Biochemist: The target is the chemotaxis protein CheW from Angelakisella massiliensis: MEEHYLVEAEEGALTVPSELEDAERKEKYLLFTSNQLLFGVQVKYTLEIINGYSFTTLPLVPSYIRGIINLRGQIIPIIDVRSMLGGEKTENDCIVTLNIEDNILGLLVDSVERIIELDPSTILPSPSKTLNGLVSGMCSLSDEQTMLLLDCAQLLRQP

The starting binder is a nanobody: QVQLVESGGGLVQAGGSLRLSCAASGSISSIFVMGWYRQAPGKQREVVATSLSGDSTIYADSVKGRFTISRDNDKNTVDLQMNNLKPEDTADYYCRAILEGDDGELGEYWGQGTQVTVSS

Computed backbone of the complex, before any changes:
């Protein structure tokens, strides 16, 4: 009679779902380049990659706002990632659209590369003192590139 | 403007040692990454060693145990101590950095390179 040996009272106590959940907590990141740097954003914020749109320039906005586009009837602000990070303006039309806390915006980037999976615990904290937390971390990838993590929530908090 | 300048290359006998140094100059606020790459004639550029912030370092398998990278954030330098050198270590060695300037510009920078030749 081995029902005692099933330790049913201990099965609930011996269940360690947090360890299994932690081992499976890989997250997906969309990689893109801007100004020869490799950036990552969590895929959960990404909607689509688009190109070929004409920008409508806006007066009296910060210089990193490239303008707006009309995406299927919705007006979407476009952030130039190079300009946001202190560089010169981006000269192409590759846009990654994001949904962040129910706000839709686009990142104008140099190129989109690929999607990867990472354990977030491998991401090192950013040493930045001047970027308002926009670049929140960095990670060495298996192909020996360094990914710089953009904090999508901080995109909404830029002046 | 930010500039990277390498020094310490030269000719050395197999089994010998060299120390490369790279200094980053200009108005620098923070350094994300400094490291060394190399390119042998007819080959693609490859990573040798990388120093990330927080004392994280990464080495190519071919140099582990022989090369040591060290970074000095006060001087904005990265050095590569190369011991037990082999003829296959012969290459142009390049310093690379990802850093933020005082004006908030985040960028990638490369030095002009320094030649290392290891004779048998």
């Amino acid at each position: 009679m081995e029902e005692h040996y099933l330790v049913e009272a201990e099965e609930g106590a011996l269940t360690v779902p947090s360890e299994l959940e932690d081992a499976e907590r890989k997250e997906k990141y969309l990689l893109f380049t801007s100004n020869q740097l490799l950036f990552g954003v969590q895929v959960k914020y990404t909607l689509e990659i688009i190109n070929g749109y004409s920008f409508t320039t806006l007066p009296l906005v910060p210089s990193y706002i490239r303008g707006i586009i009309n995406l299927r009837g919705q007006i979407i602000p476009i952030i130039d990632v190079r300009s946001m990070l202190g560089g010169e303006k981006t000269e192409n039309d590759c846009i990654v659209t994001l949904n962040i806390e129910d706000n839709i915006l686009g990142l104008l980037v140099d190129s989109v590369e690929r999607i990867i999976e990472l354990d977030p615990s491998t991401i090192l904290p950013s040493p930045s003192k001047t970027l308002n937390g926009l670049v929140s971390g960095m990670c060495s990838l298996s192909d020996e590139q360094t990914m710089l993590l953009l904090d999508c929530a901080q995109l909404l908090r830029q002046p | 403007q930010v500039q990277l300048v390498e020094s310490g290359g030269g000719l050395v006998q197999a089994g010998g040692s060299l120390r490369l140094s790279c200094a980053a100059s200009g108005s620098i606020s923070s350094i994300f990454v400094m490291g060394w790459y190399r390119q042998a004639p007819g080959k693609q550029r490859e990573v040798v060693a990388t120093s990330l912030s927080g004392d994280s370092t990464i080495y190519a398998d071919s140099v582990k145990g022989r090369f040591t990278i060290s970074r000095d954030n006060d001087k904005n330098t990265v050095d590569l101590q190369m011991n037990n050198l082999k003829p296959e270590d012969t290459a142009d060695y390049y310093c690379r950095a990802i850093l933020e300037g005082d004006d908030g510009e985040l960028g990638e920078y490369w030095g002009q390179g320094t030649q290392v030749t290891v004779s048998s």

Where do they meet?

Structural biologist: On target strands bearing Leu37, Phe39, Met138 and Thr146, helical Leu85, and nearby loops, including Leu124 to Leu131. Numbering runs sequentially along each chain, without an antibody scheme. Every structure and binding outcome here is computed, not measured.

Biochemist: Call the best nanobody so far the template. Its CDR2 Ile58 grazes target Ser140. How would you classify Ile58Val?

Structural biologist: Neutral for predicted affinity. Valine also grazes Ser140, so the lost methyl group probably contributes little.

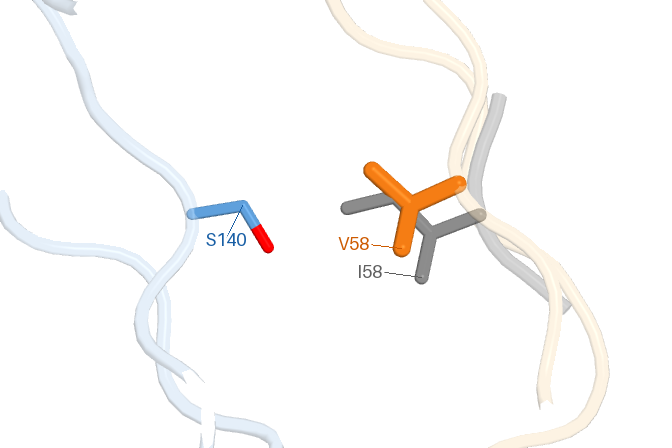
Ile58Val beside target Ser140, with the old side chain gray, the new one orange and the target blue. Throughout, dashed lines are the polar contacts of just the one model drawn; some don't hold up in repeat predictions, and the text doesn't count them.

Biochemist: Ser30 in CDR1 rests on target Pro127; in CDR3, Arg96 skims target Thr146, and Glu108 target Gln36 and Leu37. Would Ser30Leu, Arg96Ser and Glu108Leu together mature affinity?

Structural biologist: No, predicted affinity erodes sharply. No reliable binding pose emerges, so contacts cannot identify a culprit.

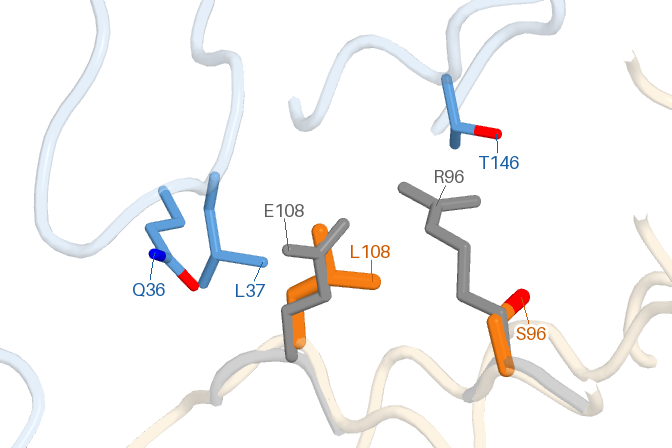
Glu108Leu and Arg96Ser overlaid on the template's pose, near target Gln36, Leu37 and Thr146.

Biochemist: CDR2 Ser56 brushes target Leu124. Does Ser56His, with Ser30Ala beside target Pro127, improve binding, or is it a liability?

Structural biologist: It improves predicted binding, and the variant becomes the template. Ala30 keeps its contact, while His56 settles against Leu124. The ring plausibly buries more surface, though neither substitution is isolated.

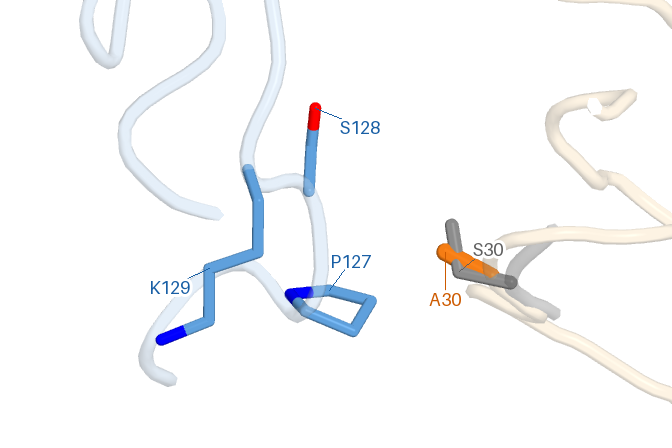
Ser30Ala beside target Pro127, Ser128 and Lys129.

Biochemist: CDR1 Phe32 nestles among target Pro127, Ser128, Val135, Met138 and Leu148. His56 meets target Leu124, and CDR3 Glu105 target Gly86. Is binding impaired by Phe32Trp, His56Tyr and Glu105Ile?

Structural biologist: Yes, severely, in the prediction. Tyr56 and Ile105 keep their partners, but Trp32 trades target Ser128 for Ser126, and binder Ala30, Val33 and Ile98 lose their earlier packing. The larger ring may shift the interface, despite new hydrogen bonds elsewhere.

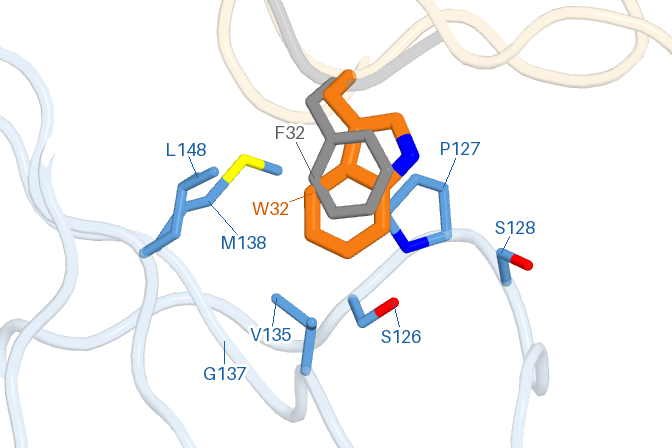
Phe32Trp among target Ser126, Pro127, Ser128, Val135, Met138 and Leu148.

Biochemist: With those same template contacts, is a Phe32Leu, His56Leu and Glu108Ser variant going to bind worse?

Structural biologist: Yes, far worse by prediction, with no dependable pose. Losing the well-surrounded phenyl ring is a plausible cause, but unproven.

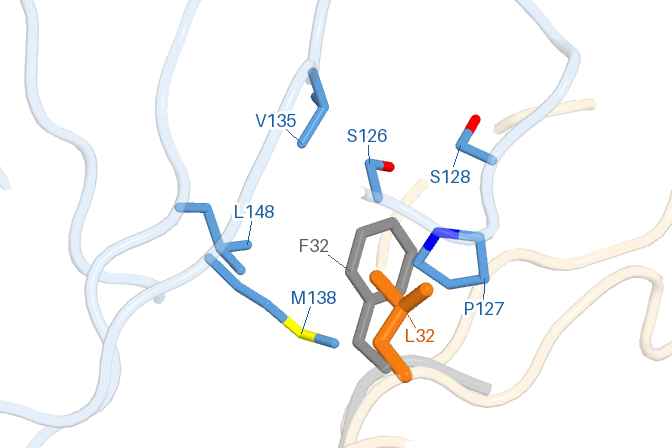
Phe32Leu overlaid on the template's pose, near target Pro127, Val135 and Met138.

Biochemist: CDR3 Gly104 just reaches target Leu85. Which direction does binding move with Gly104Arg?

Structural biologist: Predicted binding stays about flat, so glycine remains. Arginine lies against target Thr130 and Leu131 and hydrogen-bonds to Gln158; ordering its flexible chain may offset those gains.

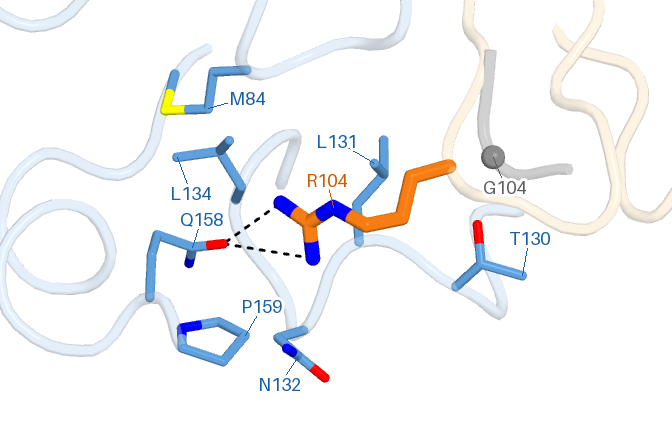
Gly104Arg near target Thr130, Leu131 and Gln158.

Biochemist: CDR3 Leu106 contacts target Leu37, Phe39 and Leu85, hydrogen-bonding backbone to backbone with the last. How would you classify Leu106Val with Phe32Asp, at the target's Met138 patch?

Structural biologist: Strongly affinity-reducing, as computed, and the pose is uncertain. A charge in a largely nonpolar patch and a shorter side chain at 106 could both hurt.

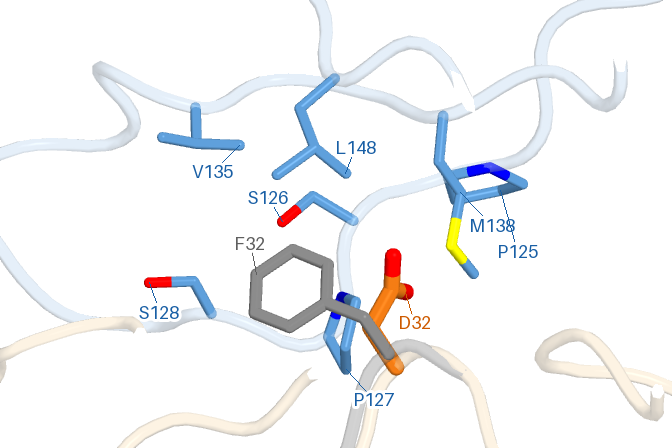
Phe32Asp overlaid on the template's pose, near target Pro127, Val135 and Met138.

Biochemist: Glu108 only skims target Gln36 and Leu37. Would Glu108Val count as affinity-maturing?

Structural biologist: Yes, it matures predicted affinity and joins the template. Valine sits snugly against both residues, probably because a compact hydrocarbon suits Leu37 better than a carboxylate does.

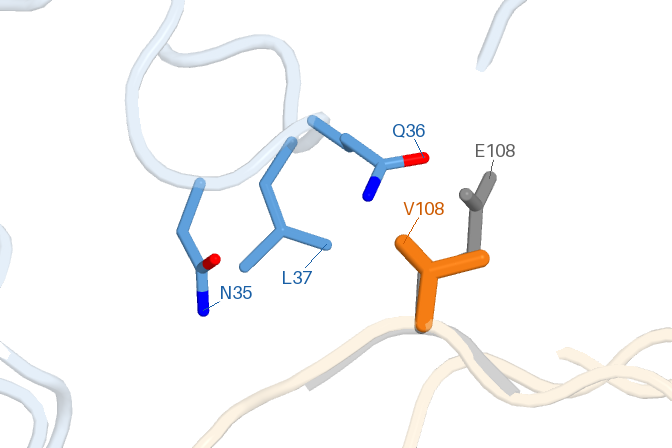
Glu108Val beside target Asn35, Gln36 and Leu37.

Biochemist: CDR3 Asp102 has no lasting target contact. Is Asp102Glu an improvement or a liability?

Structural biologist: Neither; it's predicted to be neutral. Glutamate finds no steady partner either, presumably leaving the same charge in solvent.

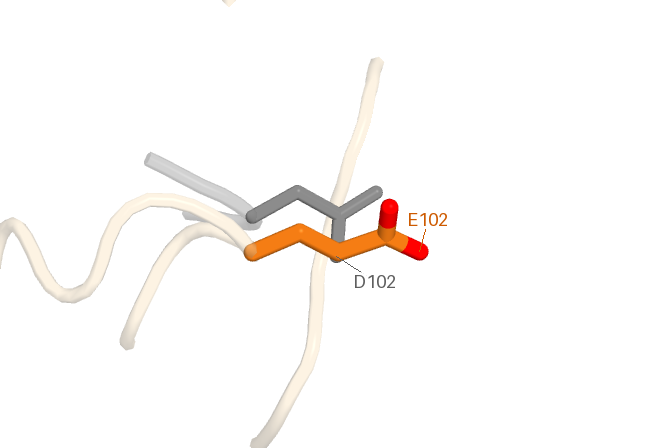
Asp102Glu, with no target residue near enough to draw.

Biochemist: Ile58 now leans on target Asp143, and Glu105 on target Gly86. Is binding impaired by Ile58Arg with Glu105Ile?

Structural biologist: Not at all; modelled binding is enhanced, and both carry forward. Arg58 forms a salt bridge with target Asp143, hydrogen-bonds to Ser140 and contacts Ser142, while Ile105 stays on Gly86. Arginine seems suited to that polar stretch, though the credit cannot be divided.

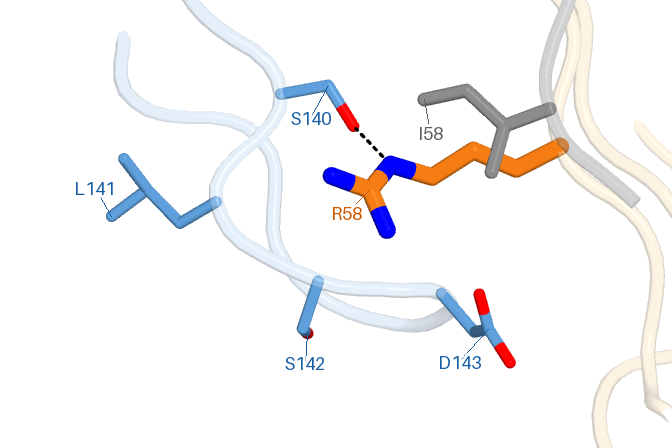
Ile58Arg beside target Ser140, Leu141, Ser142 and Asp143.

Biochemist: Asp102 now brushes target Thr130. Is Asp102Glu, with Ile105Thr at target Gly86, going to bind worse?

Structural biologist: No, about equally by prediction, so the template stands. Glu102 has no stable contact, and Thr105 still meets Gly86, which apparently accepts either branched side chain.

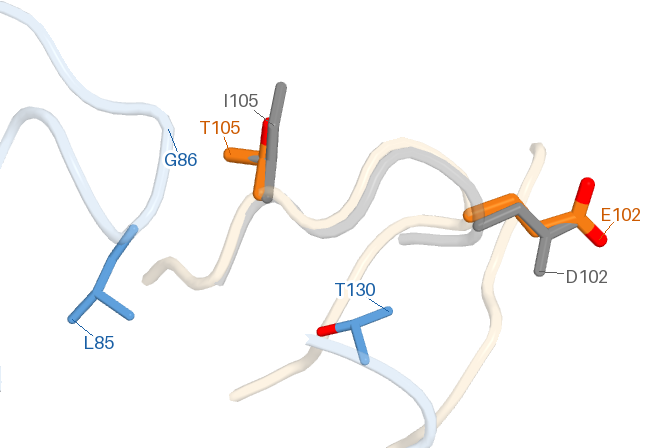
Ile105Thr and Asp102Glu with target Leu85, Gly86 and Thr130.

Biochemist: CDR2 Tyr59 lightly touches target Asp143; Gly104 skims target Leu85, Thr130 and Leu131; CDR3 Gly107 grazes target Leu37. Where does binding move with Tyr59Val, Gly104Arg and Gly107Ala?

Structural biologist: Essentially nowhere, as modelled, and none is kept. All three make only glancing contacts, suggesting peripheral roles, although binder Glu100 loses its packing against target Thr130.

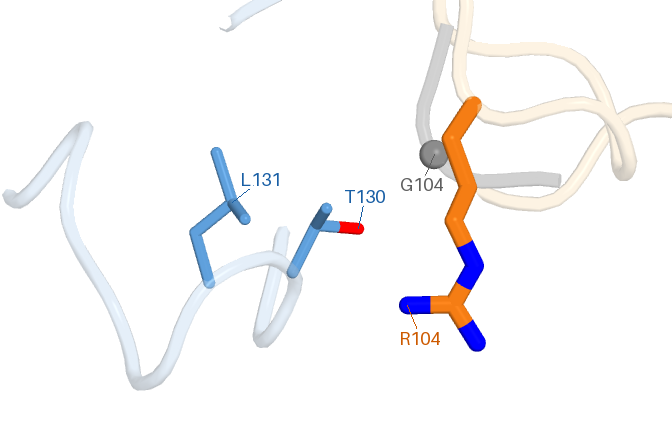
Gly104Arg near target Thr130 and Leu131.

Biochemist: In CDR3, Ile98 rests against target Leu37, and Gly101 brushes target Thr130. How would you classify Ile98Leu and Gly101Thr, with Phe32Trp at the target's Met138 patch?

Structural biologist: Strongly affinity-reducing, by prediction. Trp32 adds target Ser126, Leu98 switches to target Leu148, and Thr101 finds no steady partner. Binder Val33 and Leu52 lose target Thr146. Tryptophan again accompanies disturbed packing, suggesting crowding, though Leu98 may contribute.

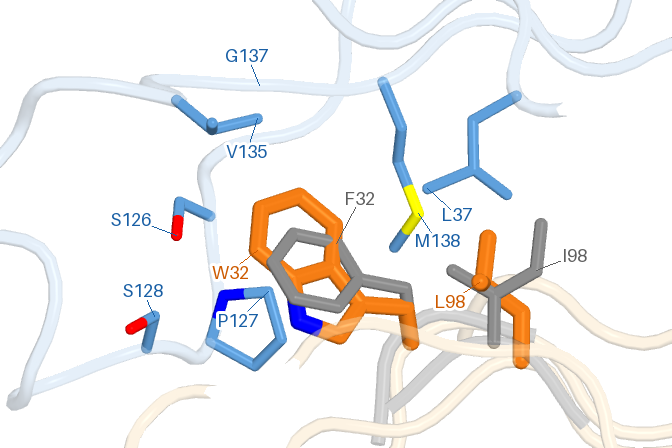
Phe32Trp and Ile98Leu with target Leu37, Pro127, Val135 and Met138.

Biochemist: CDR2 Leu52 contacts target Leu124, Met138, Cys139, Ser140 and Thr146. Does Leu52Val, with Gly101Thr near target Thr130 and Ile105Thr at target Gly86, improve binding, or is it a liability?

Structural biologist: It improves computed binding, and all three enter the template. Val52 keeps Leu124, Met138 and Thr146, Thr101's backbone hydrogen-bonds to Thr130, and Thr105 stays on Gly86. Binder Arg58 loses its salt bridge but gains a hydrogen bond to target Ser140's backbone. A smaller residue at 52 may allow closer seating, but the gain belongs to the combination.

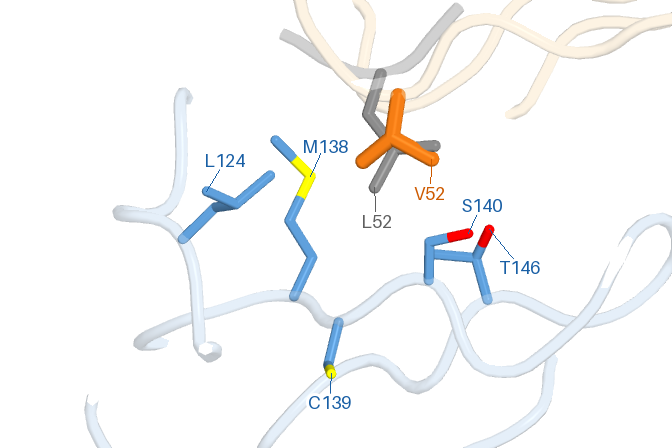
Leu52Val among target Leu124, Met138, Cys139, Ser140 and Thr146.

Biochemist: Tyr59 grazes target Asp143, Arg96 target Gln36, and Gly104 target Leu85, Gly86, Thr130 and Leu131. Is binding impaired by Tyr59Phe, Arg96Asn and Gly104Phe?

Structural biologist: Yes, predicted binding is greatly impaired. Phe104 lies against Thr130, but Phe59 and Asn96 lack steady contacts, and binder Arg58 loses a hydrogen bond to target Ser140 while gaining one to Leu141's backbone. Arg96 might support CDR3's shape; the contacts alone hardly explain so large a drop.

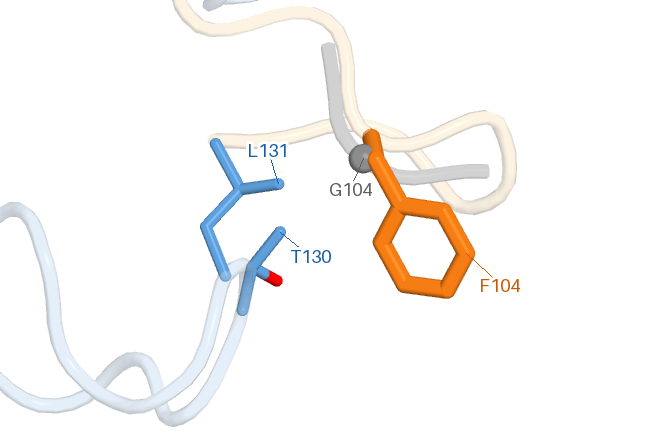
Gly104Phe beside target Thr130 and Leu131.

Biochemist: Ala30 sits on target Pro127. CDR3 Glu100 hydrogen-bonds to target Ser128, Thr130 and the backbone of Lys129 and Thr130, and touches Leu131. Is Ala30Trp with Glu100Ile going to bind worse?

Structural biologist: Yes, it's expected to bind far worse, and no trustworthy pose appears. Isoleucine's side chain cannot make those hydrogen bonds, and tryptophan may crowd Pro127.

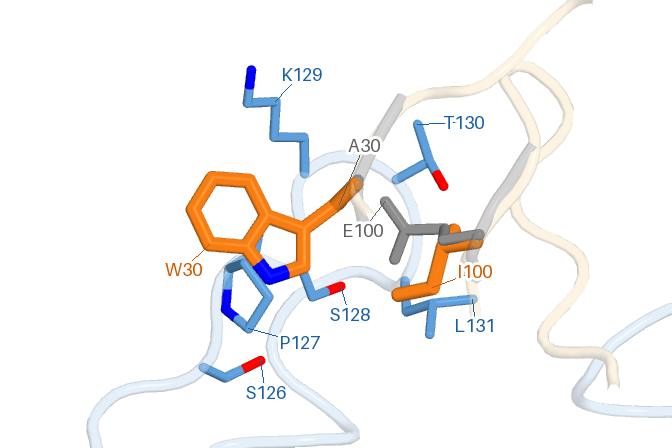
Glu100Ile and Ala30Trp overlaid on the template's pose, beside target Ser126 through Leu131.

Biochemist: Thr105 meets target Gly86, and Leu106 lies among target Leu37, Phe39, Leu85 and Leu131. Which direction does binding move with Thr105His and Leu106Trp?

Structural biologist: Downward, in the prediction. His105 hydrogen-bonds to Gly86's backbone. Trp106 keeps the backbone bond to Leu85 and reaches target Asn35, Ser128, Val135 and Leu148, but leaves Phe39 and Leu131. Binder Phe32, Ile98 and Glu100 each lose some packing, so the indole may displace its neighbours.

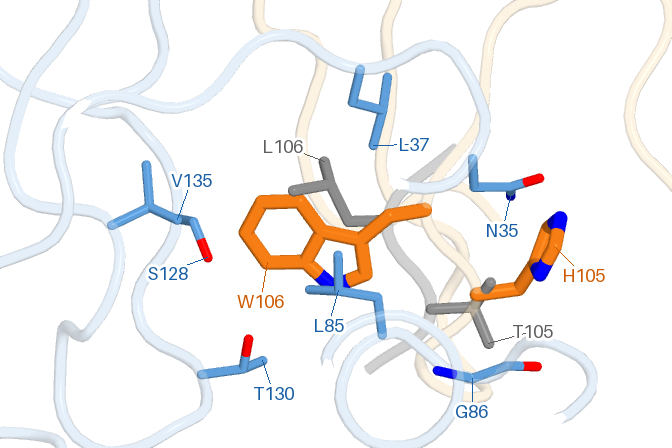
Leu106Trp and Thr105His with target Asn35, Leu37, Leu85, Gly86, Ser128 and Val135.

Biochemist: Which design comes out best?

Structural biologist: The one carrying Ser30Ala, Leu52Val, Ser56His, Ile58Arg, Gly101Thr, Glu105Thr and Glu108Val. It is predicted to bind far better than the start, with a confidently modelled interface.

Its sequence is: QVQLVESGGGLVQAGGSLRLSCAASGSISAIFVMGWYRQAPGKQREVVATSVSGDHTRYADSVKGRFTISRDNDKNTVDLQMNNLKPEDTADYYCRAILETDDGTLGVYWGQGTQVTVSS

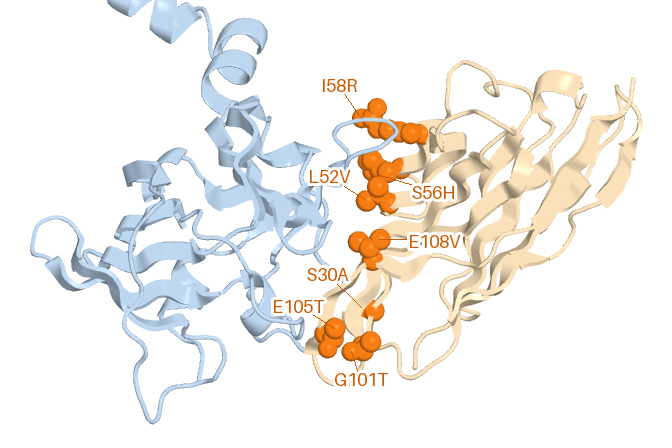
The final complex, with the target pale blue, the binder pale orange and side chains differing from the start as orange spheres.

Biochemist: So what does this target want from a binder?

Structural biologist: The predictions favor closely fitted nonpolar side chains: Phe32 against target Pro127, Val135 and Met138, Val52 against target Leu124 and Met138, and Ile98, Leu106 and Val108 around target Leu37. They pair these with polar anchors, Glu100 for the target's Ser128 to Thr130 loop and Arg58 for its Ser140 to Asp143 stretch. Small Ala30, the His56 ring and Thr101's backbone hydrogen bond complete the favored arrangement, while binder positions 102 and 105 tolerate some variation.

They disfavor variants that replace Phe32, Arg96, Glu100 or Leu106, or put a bulky residue at 30, although all those warnings come from combined substitutions. Extra contacts alone are a poor guide, since a larger side chain can reach more of the target while its neighbours lose their hold.